Nanobody mutations at a helical face of ribonuclease VapC

A lysine stood at the rim of a hydrophobic patch on the target, ribonuclease VapC from Thermoprotei, offering the nanobody's CDR3 both a salt bridge and a backbone hydrogen bond. All structures and binding changes here were computed, not measured.

Target: MTSYTEKVVIDTSYFVAYLNKRDRHHAEALKLSKVLENYHPYITDHILDELVTYFSYRVDRRHAASVAEAILKKIDEGGLDIVLADREILTQALTYLKKYDRDLSFTDCITLATMDQLATSHILTFDSDFDNVTLLKTRKRVVNIRWLY

Starting binder: QVQLVESGGGLVQAGGSLRLSCAASGRIISPGATGWFRQAQGKEREFVATIKEVDNTTYYTNSVKGRFTISRDDATNTVYLQMNSLKPEDTAIYYCAAELLPFRKGGLREASVNYWGQGTQVTVSS

A model of the two together, with the target as the first chain:
């Protein structure tokens, strides 16, 4: 039967790079999409929000809607999971916001709290702000799968 | 709505060739996979071929392997299906299809397609 599949949280920067052929990380994002085939991918609702906002502002609302619809369809099909930020996740995200004296956005802190809830240390991101972060619940260092392959 | 526009269909004798084209109209977002499905009269729509952007990896249904070749042209955002050694059983409406986030092994699944073309008829006579 199937073996255990590692969970990975994907952030906004990866999706932007993957979907926009003009992004400087586009070629790398394409290569990493093959790596993703070996993971169980997750996003947060805040990442979906950021994606819609990004494409609405940088392209137009029709393209932003198309991206959101594709993500929701992928979720419905079981190819991507979404974690909604409840009070527990929001409270843990505030703990990260207070602890790390650096430029982590609140969305980044929600991502870290979500990784705690999923019991995964794996992230896929082009954002260096996750470098050298240790998860508060599991005490595991964040592993960016960008660098594993 | 994003539009995929097919062209190149028509009537051809068995053993002949056709080249289908699929152009993406009015968009800048790059789908991770583009491909073709076909539907013969009275049958369910079936997967034919896919090409992935990442490395031009291709997947084909068994009945077309060795006869059909899918390719892409980045400069024109166009995907082609070269169909050789055509048989009457290849007669169908051919639909271009695109999946934005194909984070899995294998070809396109109909349930995962984000954009469909209107279809182009291919008829192969005996």
């Amino acid at each position: 039967m199937t073996s255990y599949t590692e969970k990975v949280v994907i952030d906004t920067s990866y999706f932007v790079a993957y979907l926009n052929k003009r992004d400087r990380h586009h070629a790398e994002a394409l290569k990493l999409s093959k790596v993703l085939e070996n993971y169980h991918p997750y996003i947060t609702d805040h990442i979906l929000d950021e994606l819609v906002t990004y494409f609405s502002y940088r392209v137009d609302r029709r393209h932003a809607a198309s991206v959101a619809e594709a993500i929701l369809k992928k979720i419905d099909e079981g190819g991507l999971d979404i974690v909604l930020a409840d009070r527990e996740i929001l409270t843990q995200a505030l703990t990260y916001l207070k602890k790390y004296d650096r430029d982590l956005s609140f969305t980044d802190c929600i991502t870290l709290a979500t990784m705690d809830q999923l019991a995964t240390s794996h992230i896929l991101t082009f954002d260096s702000d996750f470098d050298n972060v240790t998860l508060l619940k599991t005490r595991k260092r964040v592993v960016n799968i960008r660098w594993l392959y | 709505q994003v539009q995929l526009v097919e062209s190149g269909g028509g009537l051809v004798q068995a053993g002949g060739s056709l080249r289908l084209s699929c152009a993406a109209s009015g968009r800048i977002i790059s789908p991770g996979a583009t491909g073709w499905f076909r539907q013969a009269q009275g049958k369910e729509r079936e997967f034919v071929a896919t090409i992935k952007e990442v490395d031009n990896t291709t997947y084909y249904t068994n009945s077309v392997k060795g006869r059909f070749t899918i390719s892409r042209d980045d400069a024109t955002n166009t995907v082609y299906l070269q169909m050789n050694s055509l048989k009457p059983e290849d007669t169908a409406i051919y639909y271009c299809a695109a999946e934005l986030l194909p984070f899995r092994k294998g070809g396109l699944r109909e349930a995962s397609v984000n954009y469909w073309g209107q279809g182009t008829q291919v008829t192969v006579s005996s």

With each chain numbered sequentially, that lysine was Lys74, and the patch included Phe15, Tyr18, Leu19 and Ile71. CDR2 lay against target Leu30, Lys34 and Glu37. Below, mutated residues are always the binder's, and the residues they contact are the target's.

The first candidate changed Val54 to Phe in CDR2 and Lys105 to Asn in CDR3. The valine had rested on Leu30 and Lys34, the lysine on Glu37. Compared with the starting baseline, this binder showed a loss of predicted affinity. Phe54 additionally reached Lys31, while Asn105 only grazed Lys34 and Glu37, so removing a positive charge near the glutamate may have outweighed the extra packing.

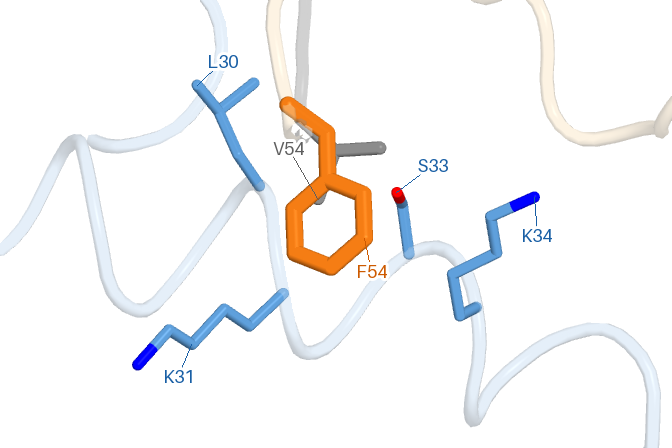
Val54 to Phe, with the old side chain gray, the new one orange, and target Leu30, Lys31, Ser33 and Lys34 blue. In every panel, a dashed line is a polar contact in that particular model; the text counts only contacts that most of the models share.

Next came Leu101 to Glu and Arg104 to Leu in CDR3. Leu101 had occupied the hydrophobic patch, and Arg104 had sat near the like-charged Lys74. The pair amounted to a large downgrade in predicted binding. No reliable pose emerged, though the cost of burying a carboxylate in that patch seemed the likeliest cause.

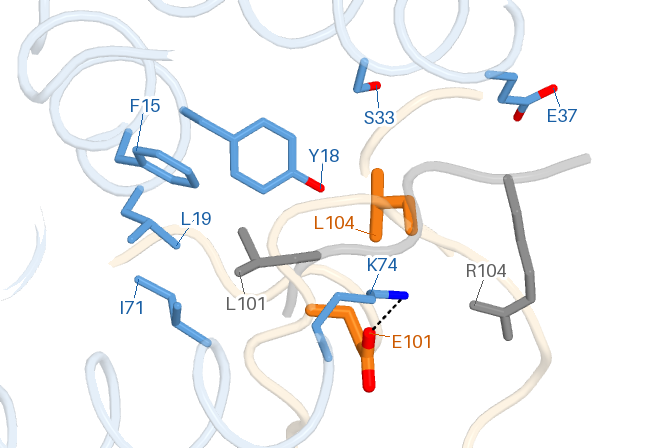
Leu101 to Glu and Arg104 to Leu, with target Phe15, Tyr18, Leu19, Ile71 and Lys74.

Leu101 to Phe, again in the patch, was paired with Val113 to Ala, at a CDR3 position whose backbone bonded to Lys73. In this variant the modelled interaction was strengthened, and it became the baseline. Phe101 kept the leucine's contacts and added Ala70, Ala113 retained the bond, and the backbone of binder Leu100 gained one to Tyr18. The ring may have filled the patch more fully, but neither mutation was tested alone.

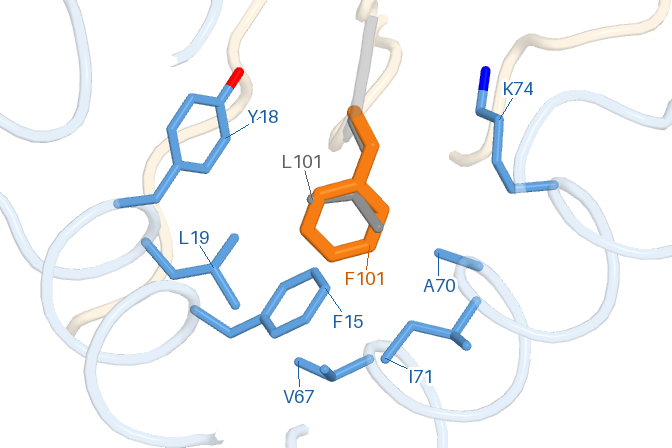
Leu101 to Phe, among target Phe15, Tyr18, Leu19, Ala70 and Ile71.

Another CDR3 candidate combined Lys105 to His with Ser112 to Trp. The lysine now only brushed Glu37, while the serine hydrogen-bonded to Glu77. Against the baseline, computed affinity fell. His105 remained marginal, and Trp112 leaned on Glu77 without the hydrogen bond. That carboxylate probably preferred a small hydroxyl, and its new salt bridge with binder Arg104 apparently did not compensate.

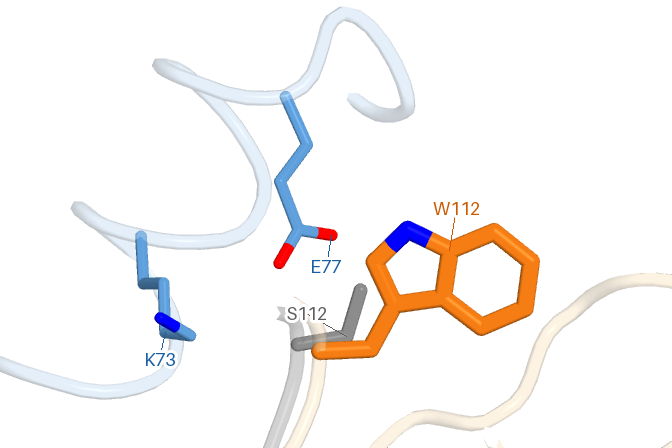
Ser112 to Trp, beside target Lys73 and Glu77.

Ile29 to His was tried with Ala113 to Glu. Ile29, in CDR1, had lain against Phe55 and His63, and Ala113 had bonded to Lys73. The prediction was a severe downgrade to binding. His29 touched His63 and Val67 and Glu113 kept the backbone bond, but binder Ser30 lost its backbone pairing with Leu19. A polar ring may have unseated CDR1, although the added charge could also have contributed.

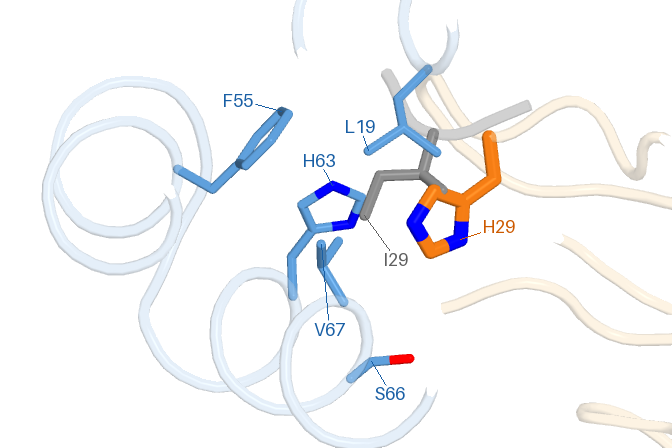
Ile29 to His, near target Leu19, Phe55, His63 and Val67.

Val54 to Ser and Arg104 to Tyr replaced the valine on Leu30 and Lys34 and the arginine beside Lys74. Here the predicted interaction was strengthened, and both mutations entered the baseline. Each new side chain made only glancing contacts, while binder Lys52 regained a salt bridge to Glu37. Relief of the repulsion with Lys74 was a plausible explanation, though the serine may have helped CDR2 settle.

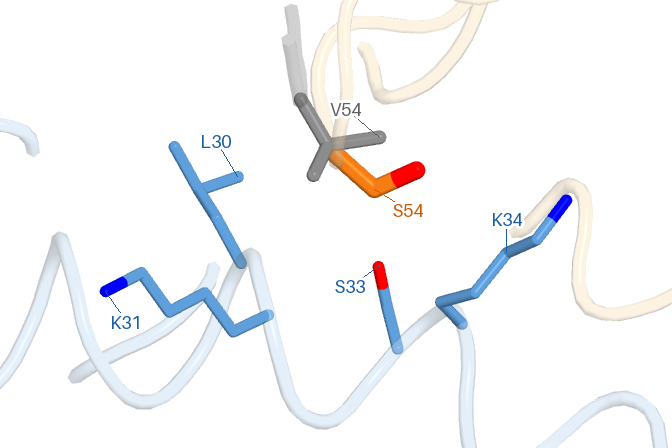
Val54 to Ser, beside target Leu30, Ser33 and Lys34.

Ser54 to Gln then came with Glu99 to Gln. The serine had skimmed Leu30, Ser33 and Lys34, while Glu99, in CDR3, had formed a salt bridge with Lys74 despite lying near Glu77. Relative to the baseline, the binder lost predicted affinity. Gln54 hydrogen-bonded to Ser33 and Glu37, but Gln99 hardly reached Lys74, and binder Lys52 lost its bridge to Glu37. Neutral hydrogen bonds were probably a poor exchange for those charge pairs.

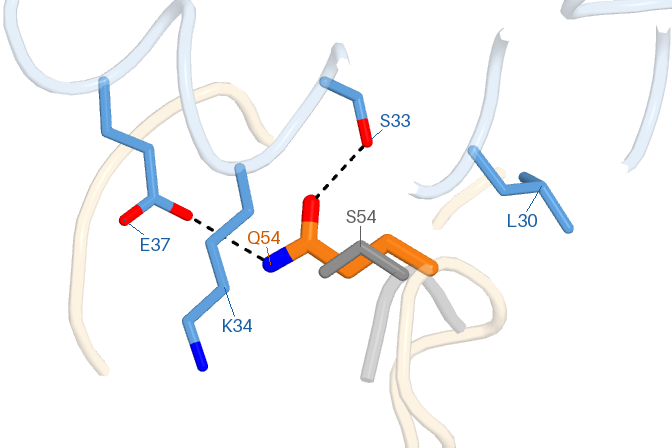
Ser54 to Gln, with target Leu30, Ser33, Lys34 and Glu37.

Ser54 to Val and Phe101 to Leu restored the original residues at the light CDR2 contact and in the hydrophobic patch. This was about neutral for computed binding, and the baseline stayed. Val54 returned to Leu30 and Lys34, and Leu101 covered Phe15, Tyr18 and Leu19. Unless the reversions offset each other, either hydrophobic residue served at 101, and the earlier gains owed something to Tyr104 or Ala113.

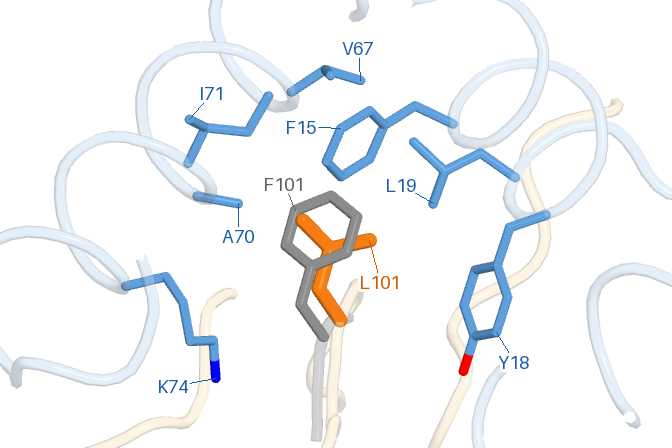
Phe101 to Leu, among target Phe15, Tyr18, Leu19, Ala70 and Ile71.

Lys52 to Glu reversed the CDR2 charge paired with Glu37, while Ala111 to Tyr enlarged a CDR3 residue whose backbone bonded to Lys73. In this candidate the modelled interaction was weakened. Glu52 found a salt bridge with Lys34, and Tyr111 kept the bond while settling against Glu77. These contacts did not explain the loss.

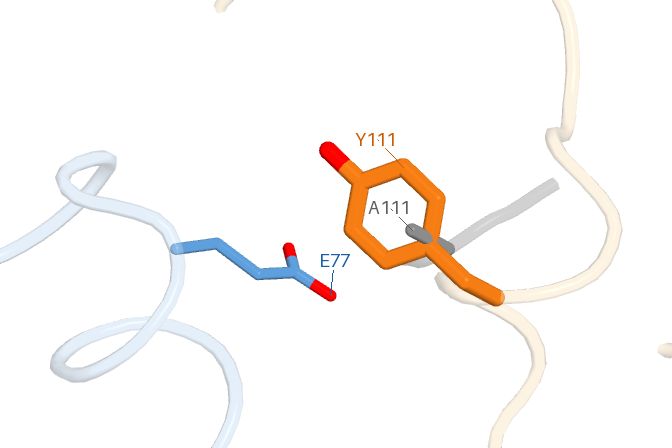
Ala111 to Tyr, beside target Glu77.

Ser54 to Arg was combined with Phe103 to Arg. The serine had touched little, whereas the CDR3 phenylalanine had nestled against Tyr18, Ser33 and Leu36. Compared with the baseline, predicted affinity dropped sharply. Arg54 took over the Glu37 salt bridge from binder Lys52 and bonded to Ser33, but Arg103 found no lasting partner. Losing the aromatic packing probably cost more than CDR2 could recover.

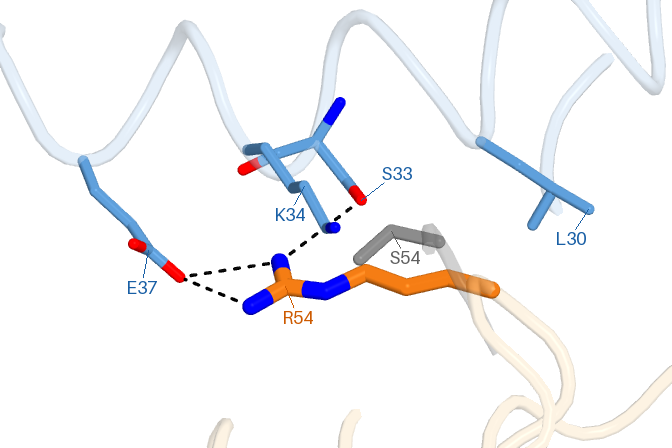
Ser54 to Arg, with target Leu30, Ser33, Lys34 and Glu37.

The same peripheral serine and packed ring were then changed by Ser54 to Val and Phe103 to Asp. This counted as a downgrade in expected binding. Val54 lay on Leu30 and Lys34, and Asp103 paired with Lys74 but sat near the like-charged Glu37, while binder Glu99 and Lys52 lost their bridges. Again, a charge seemed a poor substitute for the ring.

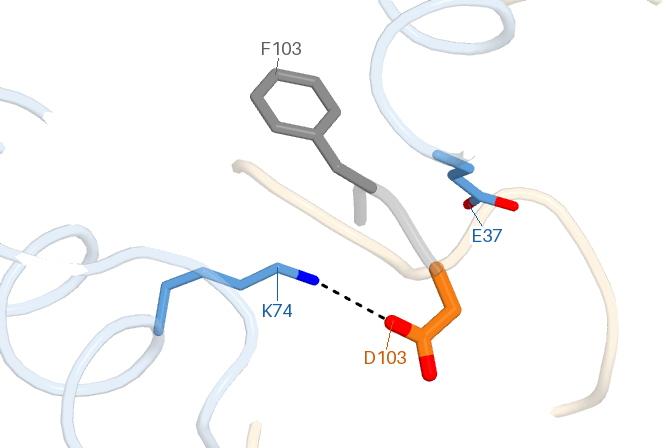
Phe103 to Asp, near target Glu37 and Lys74, with the old binder laid onto the new pose.

Ser54 to Val also accompanied Tyr104 to Ser. Both old residues had made faint contacts, the tyrosine with Glu37 and Lys74. The computed interaction was greatly weakened. Val54 made its usual contacts, Ser104 only grazed Glu37, and binder Leu100 lost its backbone bond to Tyr18. Since valine had been tolerated alongside Leu101, suspicion fell on position 104. The tyrosine may have supported the shape of CDR3, as its direct contacts could hardly explain so large an effect.

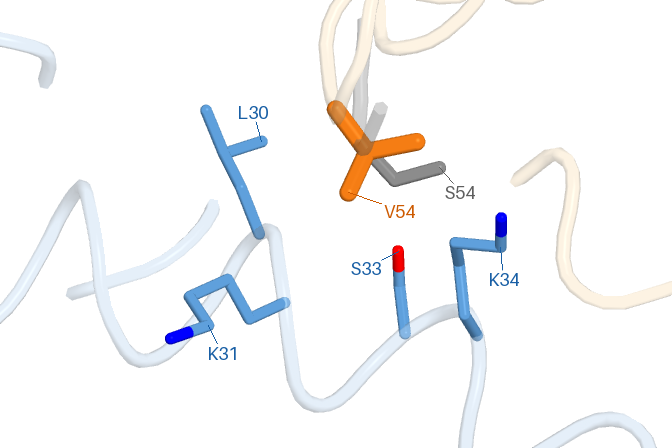
Ser54 to Val, beside target Leu30, Lys31, Ser33 and Lys34.

Ser54 to Thr with Phe101 to Leu revisited the serine near Lys34 and the ring in the patch. Against the baseline, this binder showed lower predicted affinity. Leu101 still occupied the patch, but Thr54 lay against Tyr18, and the bonds from binder Lys52 to Glu37 and binder Leu100 to Tyr18 disappeared. The earlier neutral candidate differed only in having valine at 54, which implicated threonine, perhaps through a shift of CDR2.

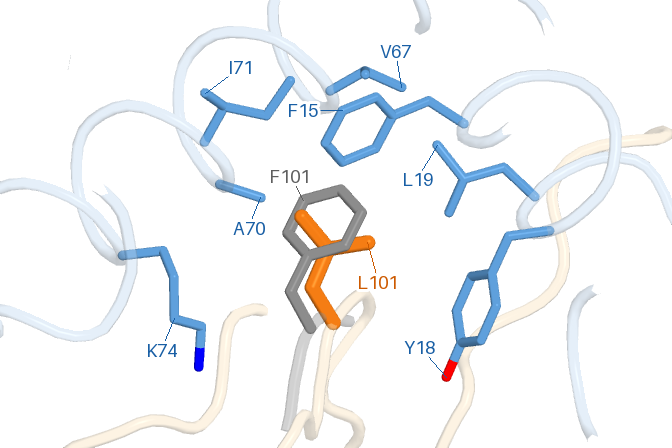
Phe101 to Leu, with target Phe15, Tyr18, Leu19, Ile71 and Lys74.

In CDR3, Pro102 to Asp and Asn114 to Tyr replaced a proline that skimmed Tyr18 and Glu37 and an asparagine resting on Ala70. The result was a major downgrade in modelled binding. The pose was too uncertain to assign contacts. The proline may have held the flanking phenylalanines in position, or the tyrosine may have been too bulky.

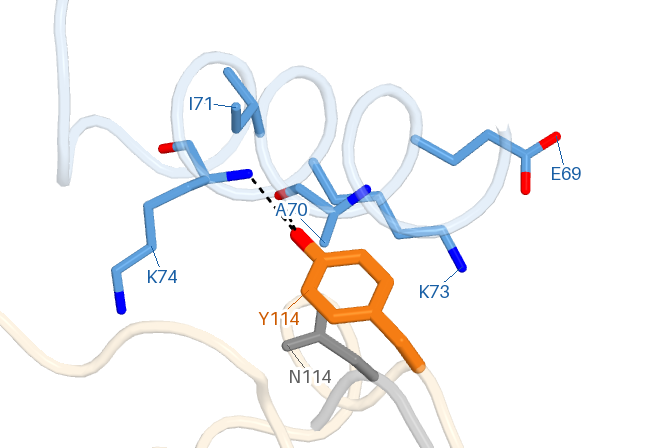
Asn114 to Tyr, near target Glu69, Ala70, Lys73 and Lys74.

Thr57 to Ser in CDR2 came with Leu100 to Ile in CDR3. The threonine had brushed Lys34, and the leucine had touched Ala70 while its backbone bonded to Tyr18. The predicted interaction was strengthened, and both mutations were kept. Ser57 stayed peripheral, and Ile100 retained the bond but left Ala70. Binder Tyr59 gained a hydrogen bond to Lys34, and binder Ile29 traded His63 for Ser66, suggesting an indirect benefit from loop adjustment that could not be assigned to either mutation.

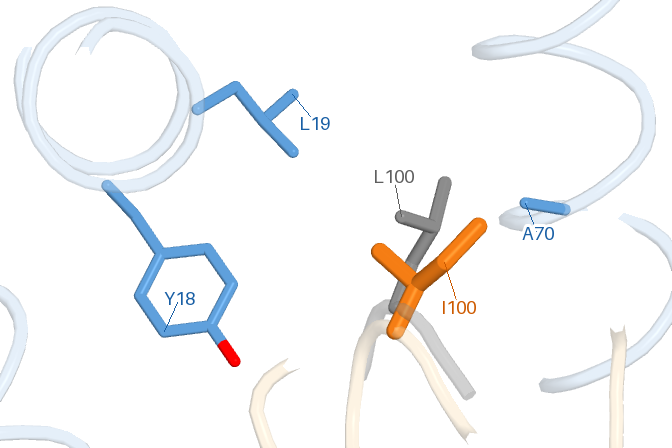
Leu100 to Ile, with target Tyr18, Leu19 and Ala70.

That candidate was the best overall, with a confidently modelled interface and far better predicted binding than the start. It carried Val54 to Ser, Thr57 to Ser, Leu100 to Ile, Leu101 to Phe, Arg104 to Tyr and Val113 to Ala.

Final binder: QVQLVESGGGLVQAGGSLRLSCAASGRIISPGATGWFRQAQGKEREFVATIKESDNSTYYTNSVKGRFTISRDDATNTVYLQMNSLKPEDTAIYYCAAEIFPFYKGGLREASANYWGQGTQVTVSS

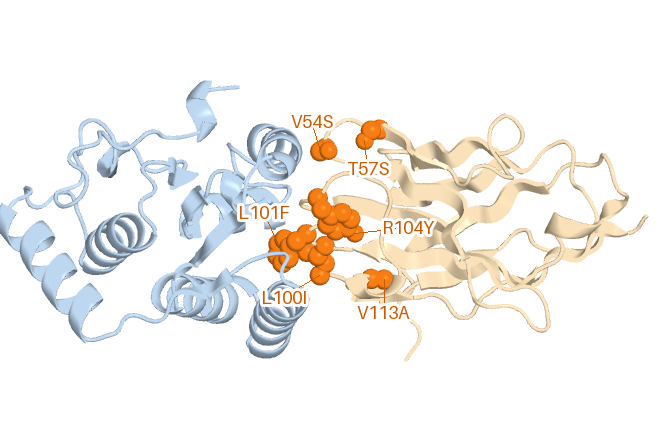
The final complex, with the target pale blue, the binder pale orange and side chains that differ from the start as orange spheres.

The predictions favored a hydrophobic CDR3 centre, with Phe or Leu at 101 on target Phe15, Tyr18 and Leu19, and Phe103 against Tyr18, Ser33 and Leu36, probably supported by binder Pro102 and Tyr104. Around it they favored matched polar partners: binder Glu99 for target Lys74, Lys52 for Glu37, Asp55 for Lys34 and Ser112 for Glu77. Ile suited binder positions 29 and 100, and Ser or Val served at 54. Although mutations always came in pairs, the results argued against charges at 101 to 103, a polar residue at 29, serine at 104, and bulky rings at 111, 112 or 114.